# A minibinder on the surface of a Flavobacterium DUF2290 protein

The surface covered by the binder lay in the C-terminal half of a DUF2290 domain-containing protein from Flavobacterium, and took in a helix, several strands and their adjoining loops. A 66-residue minibinder met it chiefly with its first helix, a short strand and the loops on either side of that strand. All structures and outcomes here were computed by prediction rather than measured, and real binding may differ.

Target sequence: MNKTAKEYFKSVHGITKKLIAEGFAVSYNFPYQAHDSVSWSGNKDLVHVLKGQPYKDVYYKCLEEGQYNFKLLDHALIQIYYKFEGSSISCHRLAYMPHPEFENLQQNPEDYEDVHYGNTLFSEMSDKMIITTPMRFEYDIDSRKHVEFDHPKSHLTLGNYKNCRIAINKPISPNKFILFILRSFYFDKFNQHFKNEDFECKFIAQESISVNEKKHFHFSH

Starting binder: QKLSDRYVERFANAIEILYQIAKNAKAYGYPADSAFKVNLNGRSVDLPSITEDELRELYDEILEDS

Modelled complex:
């Protein structure tokens, strides 16, 4: 068993337990560790089958087939996948998949203004920013897939658009991913139940961003 | 000019997300301990502290890179 994968497994397992205990997760699949990877239990590797399909079909197929670590109160799905080579992350896929049927809330804010501006129609989502755009934090160490600027090794992918990638200086830990999602989109509930220290980790990743990418628009951590 | 359309859409979506995060953090009076900094041309800004003027500058610089 890969030693680094075991530590990531323990971290994802701990995160999952915390989210269940505090009522953030309404459905869940505990993490599973293979020899050199960490994912949710029952992962069917649907990523290749779902490639290029409309987001709504992707979301419902993942929901229907249980392809997620957990489902949040607003029915957003969270996917956490890591693969390792020795002590290094060889790839990760971290996905935040909002429910596709909230599109009307975002496109007609005057009908749902209380949801966005301090008053809420959804008590379980009182400070939630409504977003219908999926977000993926993707990493691959393989230089053959790297296209400077267009396909950085570590990047944030927004929406269904395959060419919407923002460079990130290094791979993302599961702790930082979850902390980012909860604080960005569920902050009022997060603040009632957690402190940032509940998601502290000591995972170290080496920079993967190219010198030229570093000179331009990118995220760092 | 193929890359310019792709870059505009790519970074317009990113700017929208950045704005929603910053607006949400300010609207509820709490800092998001930023997991990320936004970097452009040697400038570095904590994501929850980004201003509308900084977002406009970011957008303008993205257009110039196209």
């Amino acid at each position: 068993m890969n030693k680094t994968a075991k530590e990531y497994f323990k971290s994802v397992h701990g995160i999952t337990k915390k989210l269940i205990a505090e009522g953030f997760a309404v459905s869940y699949n505990f993490p599973y560790q293979a020899h050199d990877s960490v994912s949710w239990s029952g992962n069917k590797d649907l990523v290749h089958v779902l490639k290029g399909q409309p987001y709504k079909d992707v979301y419902y197929k993942c929901l229907e087939e249980g392809q997620y670590n957990f489902k949040l109160l607003d029915h957003a799905l969270i996917q956490i996948y890591y693969k390792f080579e020795g002590s290094s992350i060889s790839c990760h896929r971290l996905a935040y998949m909002p429910h596709p049927e909230f599109e009307n809330l975002q496109q007609n804010p005057e009908d749902y203004e209380d949801v966005h501006y301090g008053n809420t129609l959804f008590s379980e989502m009182s400070d939630k920013m409504i977003i219908t755009t999926p977000m993926r934090f993707e990493y691959d160490i393989d230089s053959r897939k790297h296209v400077e600027f267009d396909h950085p090794k570590s990047h944030l992918t927004l929406g269904n658009y395959k060419n919407c990638r923002i460079a990130i200086n290094k791979p993302i830990s599961p702790n930082k991913f979850i902390l980012f999602i909860l604080r960005s989109f569920y902050f009022d509930k997060f603040n009632q139940h957690f402190k940032n220290e509940d998601f502290e980790c000591k995972f170290i990743a080496q920079e993967s961003i190219s010198v030229n990418e570093k000179k331009h628009f990118h995220f760092s951590h | 000019q193929k890359l310019s359309d792709r870059y505009v859409e790519r970074f317009a979506n990113a700017i929208e997300i950045l704005y929603q995060i910053a607006k949400n953090a300010k609207a509820y009076g709490y800092p998001a301990d930023s997991a990320f900094k936004v970097n452009l041309n040697g400038r570095s800004v904590d994501l929850p502290s980004i201003t509308e003027d900084e977002l406009r500058e970011l957008y303008d610089e993205i257009l110039e890179d196209s």

Below, residues numbered above 100 belong to the target and all others to the binder. Each candidate was built from the working design, the best so far, and compared with it.

## The strand and its flanking loops

The first candidate, I21G, F36N and K37L, was predicted to be severely damaging. I21 had rested on F180 and S184, F36 had sat among F137, I172, F180, F219 and H221, and the backbone of K37 had paired with S220. No reliable binding mode emerged, plausibly because two hydrophobic side chains were gone.

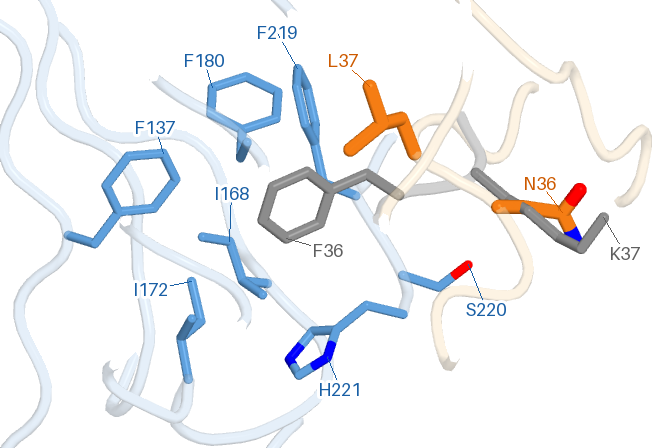
F36N and K37L near F180, F219 and S220, with old side chains gray, new ones orange and target residues blue. The close-ups each come from a single predicted structure, whose polar contacts are dashed; the discussion ignores those that don't recur across predictions.

R6M, K23G and A35S were predicted to be tolerated, with no gain. Methionine gave up the contact of R6 with N163 but also removed a positive charge near R165, while position 23 had no lasting contact either way. S35 only grazed the target where alanine had met K176 and F180, and the binder shifted.

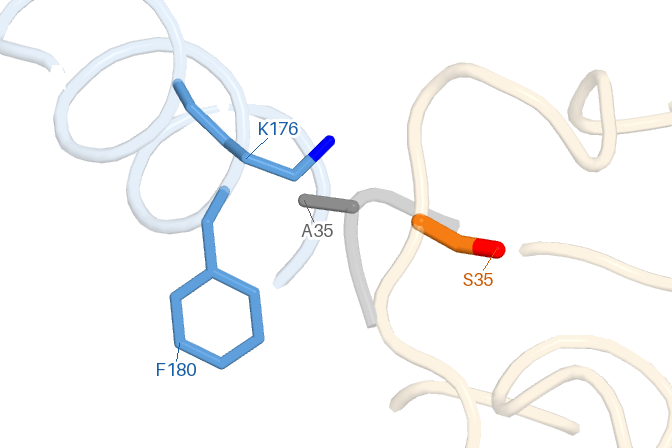
A35S beside target K176 and F180.

With Y7E and F36Y, predicted binding was weaker, and the binder could not be placed with confidence. Y7 had made no consistent contact, which cast suspicion on position 36, where a hydroxyl might fit poorly among largely nonpolar neighbors.

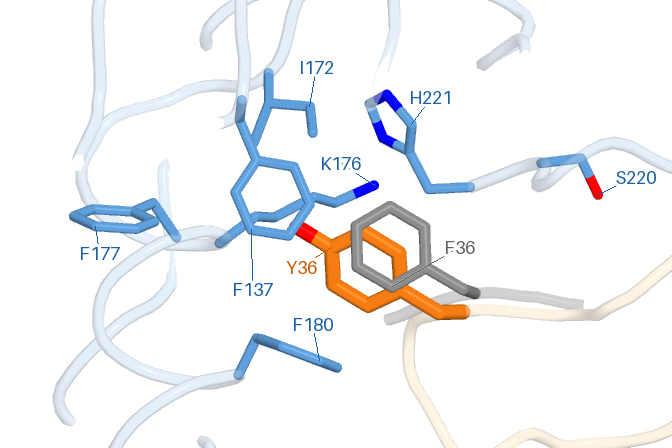
F36Y near target F137, I172, F180 and H221.

E9L, N13Q and A35R scored level with the working design. Position 9 stayed clear of the target, Q13 touched Y161 in place of C164, and R35 left K176 and F180 for L179 and a salt bridge with E200. The new charge pair brought no net benefit in this combination.

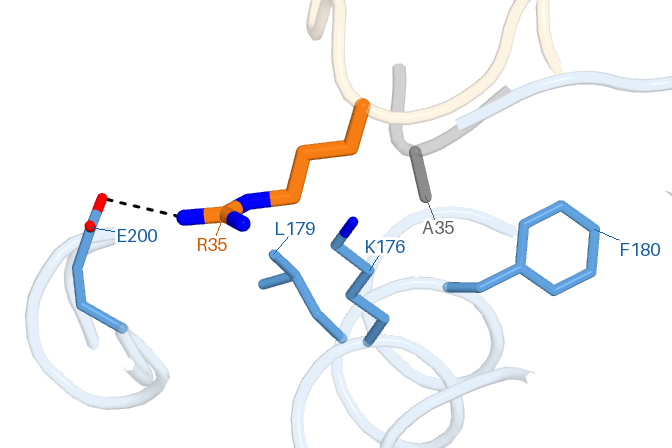
A35R with target K176, L179, F180 and E200.

Y30E with P48F was predicted to be advantageous, and the pair entered the working design. Position 30 lost its contact with F187, but F48 lay against F180 and R183, which proline had not engaged. An aromatic ring suits both another ring and the flat face of an arginine, making F48 the likelier contributor.

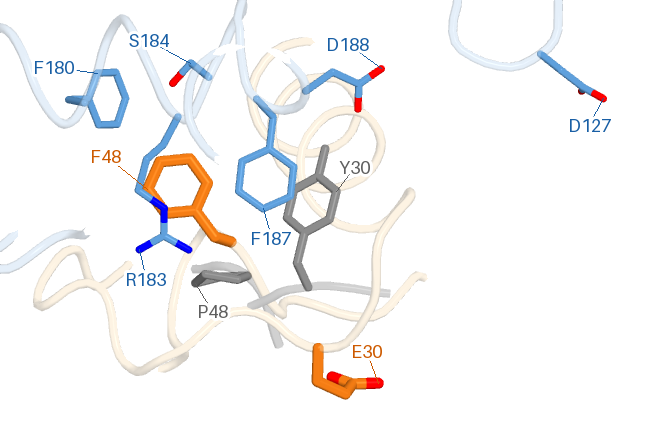
Y30E and P48F near target F180, R183 and F187.

## Helix 1, the strand edge and the F180 patch

F11N, A25G and F48K were predicted to weaken binding. F11 had covered I166, H216 and F217, whereas asparagine reached only F217. G25 lost F187, and K48 merely brushed R183, a residue of like charge. All three mutations gave up nonpolar contact, so any could have contributed.

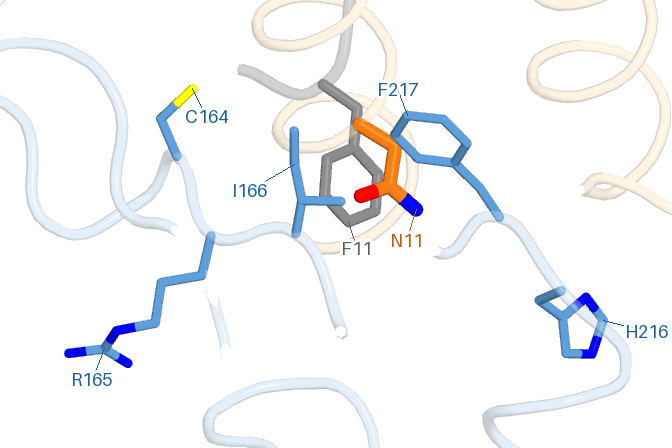
F11N beside target I166, H216 and F217.

K37M, N39L and F48E also scored below the working design. Backbone pairing with S220 and H218 survived a shift of the binder, but leucine could not supply the side-chain hydrogen bonds of N39. E48 lost F180 and R183, forming no salt bridge despite its complementary charge.

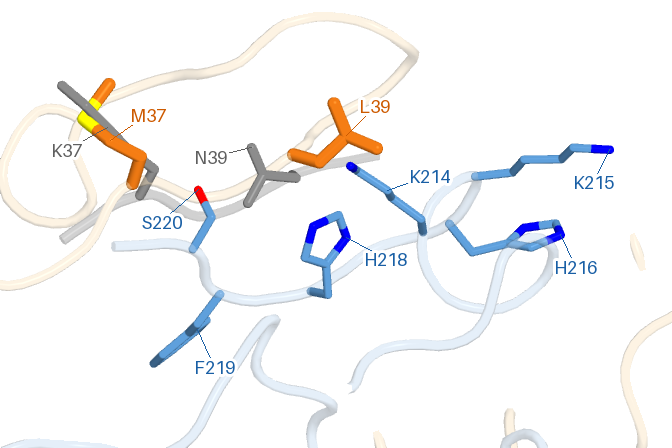
N39L and K37M along target H218, F219 and S220.

Predicted binding was weaker with L3R, L18P and Y28R. R3 let go of F149 and H216, P18 traded L158 for F219, and the binder moved. R28 touched F187 and replaced a hydrogen bond to D188 with a salt bridge, but this may have been outweighed by proline disrupting helix 1.

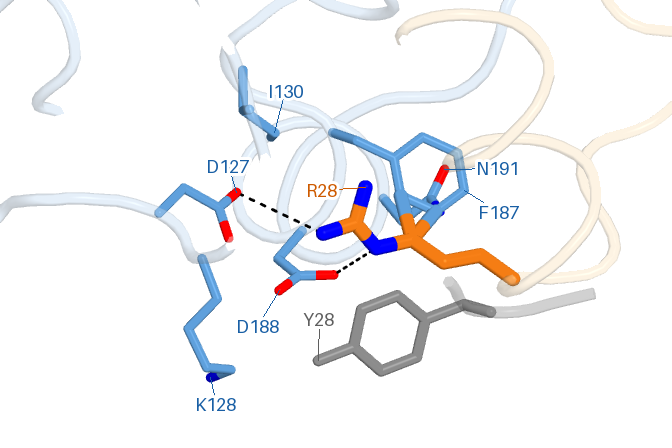
Y28R near target F187 and D188.

F36Y, N39S and F48M were predicted to be highly damaging, leaving no trustworthy model of the complex. They altered the ring lodged among K176, L179, F180, F219 and H221, the hydrogen bonding to H218 and S220, and the cover over F180 and R183. Tyrosine at 36 had again accompanied an uncertain placement, though it was never tested alone.

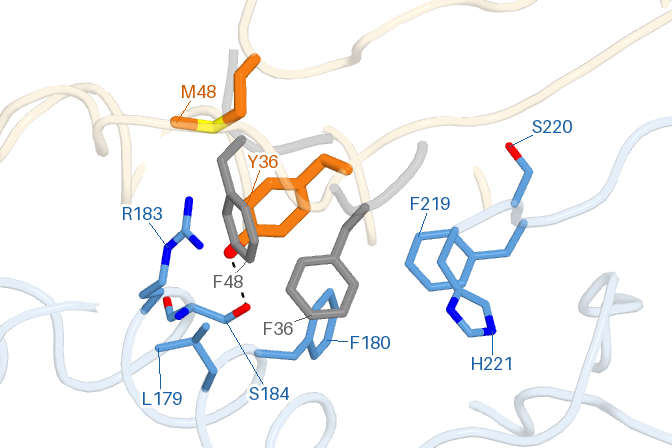
F36Y and F48M around target F180, R183 and F219.

A35R, K37G and N39H were predicted to strengthen binding and were carried forward. Where alanine had scarcely reached the target, R35 touched N196 and formed salt bridges with E197 and E200. G37 kept the backbone pairing, and H39 kept a hydrogen bond to S220 while lying against both H218 and S220. Since A35R had appeared in a neutral candidate, the strand mutations may have mattered more.

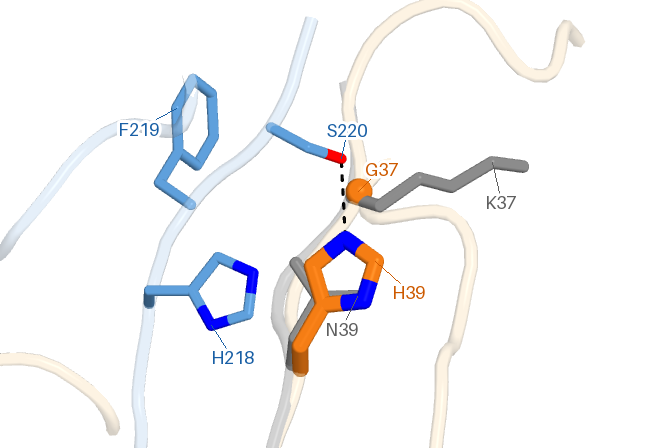
N39H and K37G along target H218, F219 and S220.

The conservative set V38I, L47I and F48M scored far below the working design. I38 still met F217, I47 added F219 to F180, and M48 kept F180 and R183 while losing S184. Such small contact changes did not explain so large a drop.

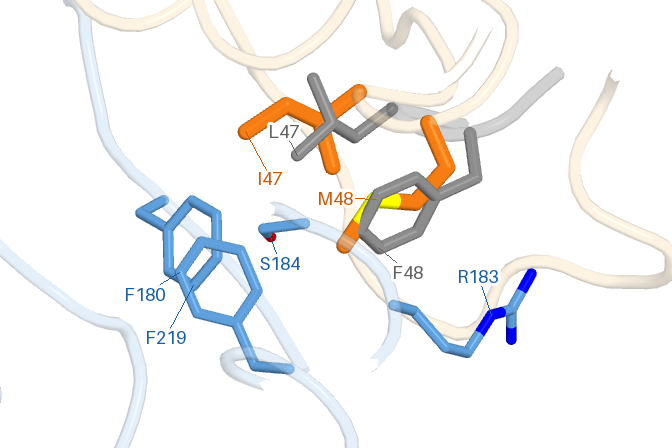
F48M and L47I near target F180, R183, S184 and F219.

## The polar patch around D150

R10D, made alone, was predicted to be advantageous and joined the working design. Arginine had formed a salt bridge with D150 and a hydrogen bond to the F149 backbone. With the binder repositioned, aspartate met Y161 and C164 and hydrogen-bonded to N163 and the backbone of K162 and N163. A short carboxylate is a good acceptor for loop amides, which may have repaid the lost charge pair.

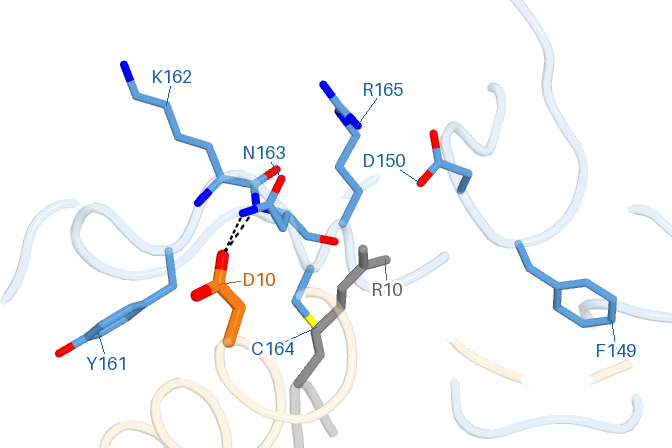
R10D among target D150, Y161, K162 and N163.

D10R, Y28Q and E30A scored above that design and replaced it. The binder shifted again and R10 recovered D150. Q28 hydrogen-bonded to the backbone of F187 and D188, where tyrosine had lain against those residues and K128. A30 kept F187 but gave up a salt bridge that E30 had by then formed with R183. Because position 10 had simply reverted, the advance over the earlier arginine design came from Y28Q, E30A or both.

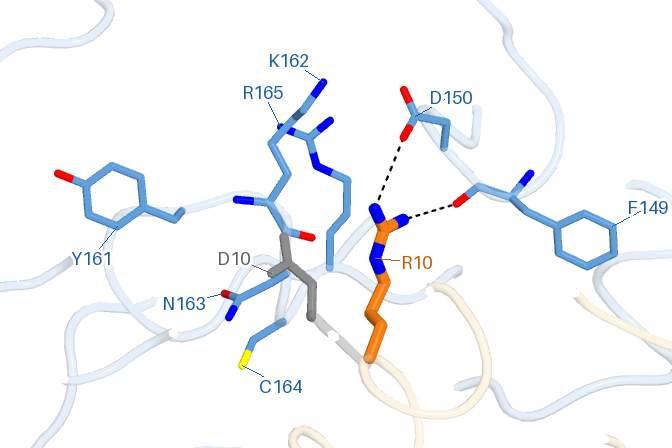
D10R among target F149, D150, K162 and R165.

## Along helix 1 and its neighbors

Predicted binding was stronger with I15L and N24F, and both were kept. Leucine met F217 as isoleucine had. N24 had only skimmed I130 and I131, whereas F24 spread across D127, K128, I131 and F185. Filling this partly nonpolar recess was the more likely source of the gain.

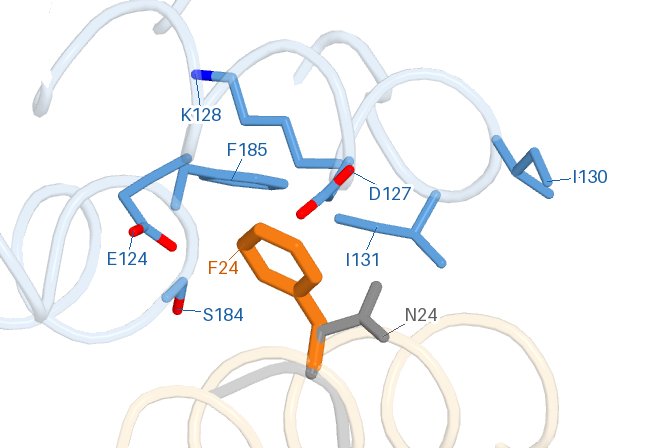
N24F near target D127, K128, I131 and F185.

F24K with G29A was predicted to weaken binding sharply. Lysine retained only I131, consistent with the recess preferring a ring. A29 lost the slight touch of glycine on F187, while A30 left F187 and the P31 backbone lost its hydrogen bond to R183, so a disturbed loop may have shared the blame.

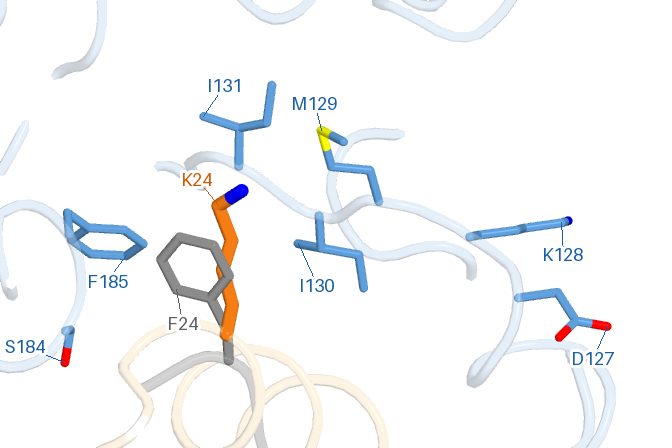
F24K near target D127, K128, I131 and F185.

R10Q, A30V and D65E scored far below the working design. Q10 kept only a contact with N163, and as the binder moved, Y7 also lost D150. V30 added R183 to F187, and position 65 stayed marginal beside H216. Glutamine reproduced the hydrogen bonds of neither arginine nor aspartate, a possible reason for the decline.

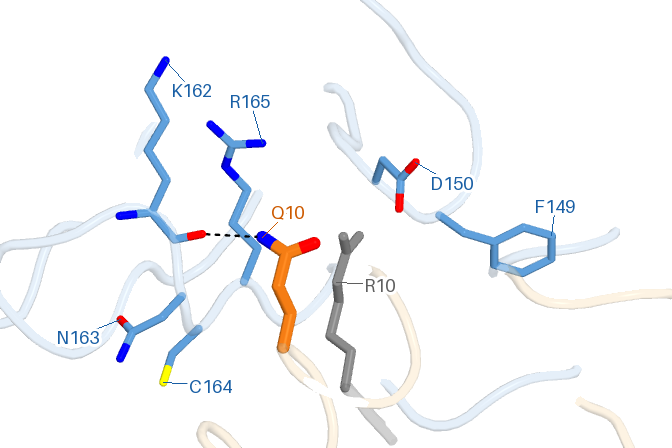
R10Q near target D150, N163 and R165.

Y7Q, L55A and D65Q were predicted to be advantageous and were adopted. Q7 preserved the hydrogen bond to D150 without the packing of tyrosine on F149 and D150. A55 came just within reach of F122, which leucine had not contacted, and Q65 still only grazed H216. The contacts offered no clear reason for the improvement.

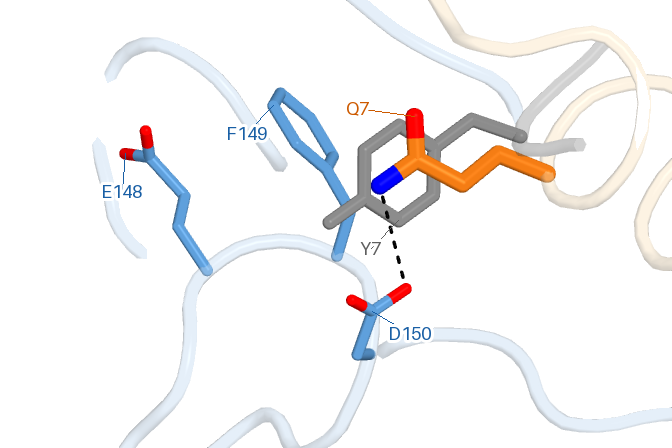
Y7Q beside target E148, F149 and D150.

## The assembled interface

This last candidate was the best overall, with a confidently modelled interface and predicted binding far stronger than at the start.

Final binder: QKLSDRQVERFANALEILYQIAKFAKAQGAPADSRFGVHLNGRSVDLFSITEDEARELYDEILEQS

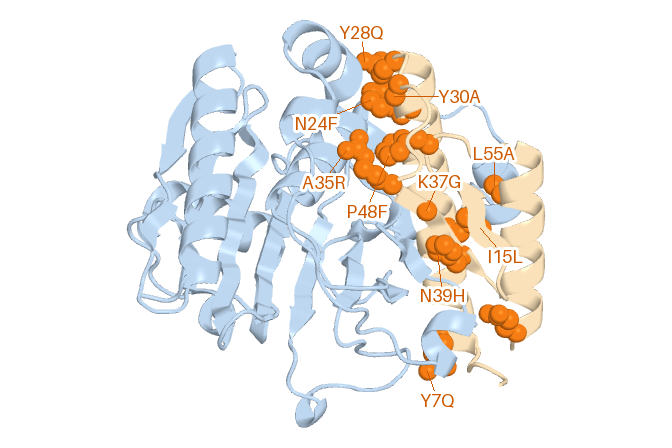
The final complex, with the target pale blue, the binder pale orange and side chains that differ from the start as orange spheres.

The predictions favored a hydrophobic center with aromatic binder residues: F36 among L179, F180, F219 and H221, F48 over F180 and R183, F24 against I131 and F185, and F11 on I166 and F217. Aliphatic side chains at 15, 17, 18, 21, 38, 40 and 47 completed the cover. Binder positions 37 and 39 paired through their backbones with S220 and H218, with glycine sufficient at 37 and hydrogen-bonding histidine favored at 39.

At the rim, the predictions favored arginine at 10 and a hydrogen-bonding partner at 7 for D150, with glutamine at 28 and alanine at 30 against F187. Aspartate also served at 10 in a shifted arrangement. Added salt bridges were no dependable guide, and those of R35 were absent from the final model.

Although the evidence came from combined mutations, the predictions argued against replacing any of the four phenylalanines, even with tyrosine at 36 or methionine at 48. They also disfavored proline within helix 1, glutamine at 10, and leucine or serine at 39.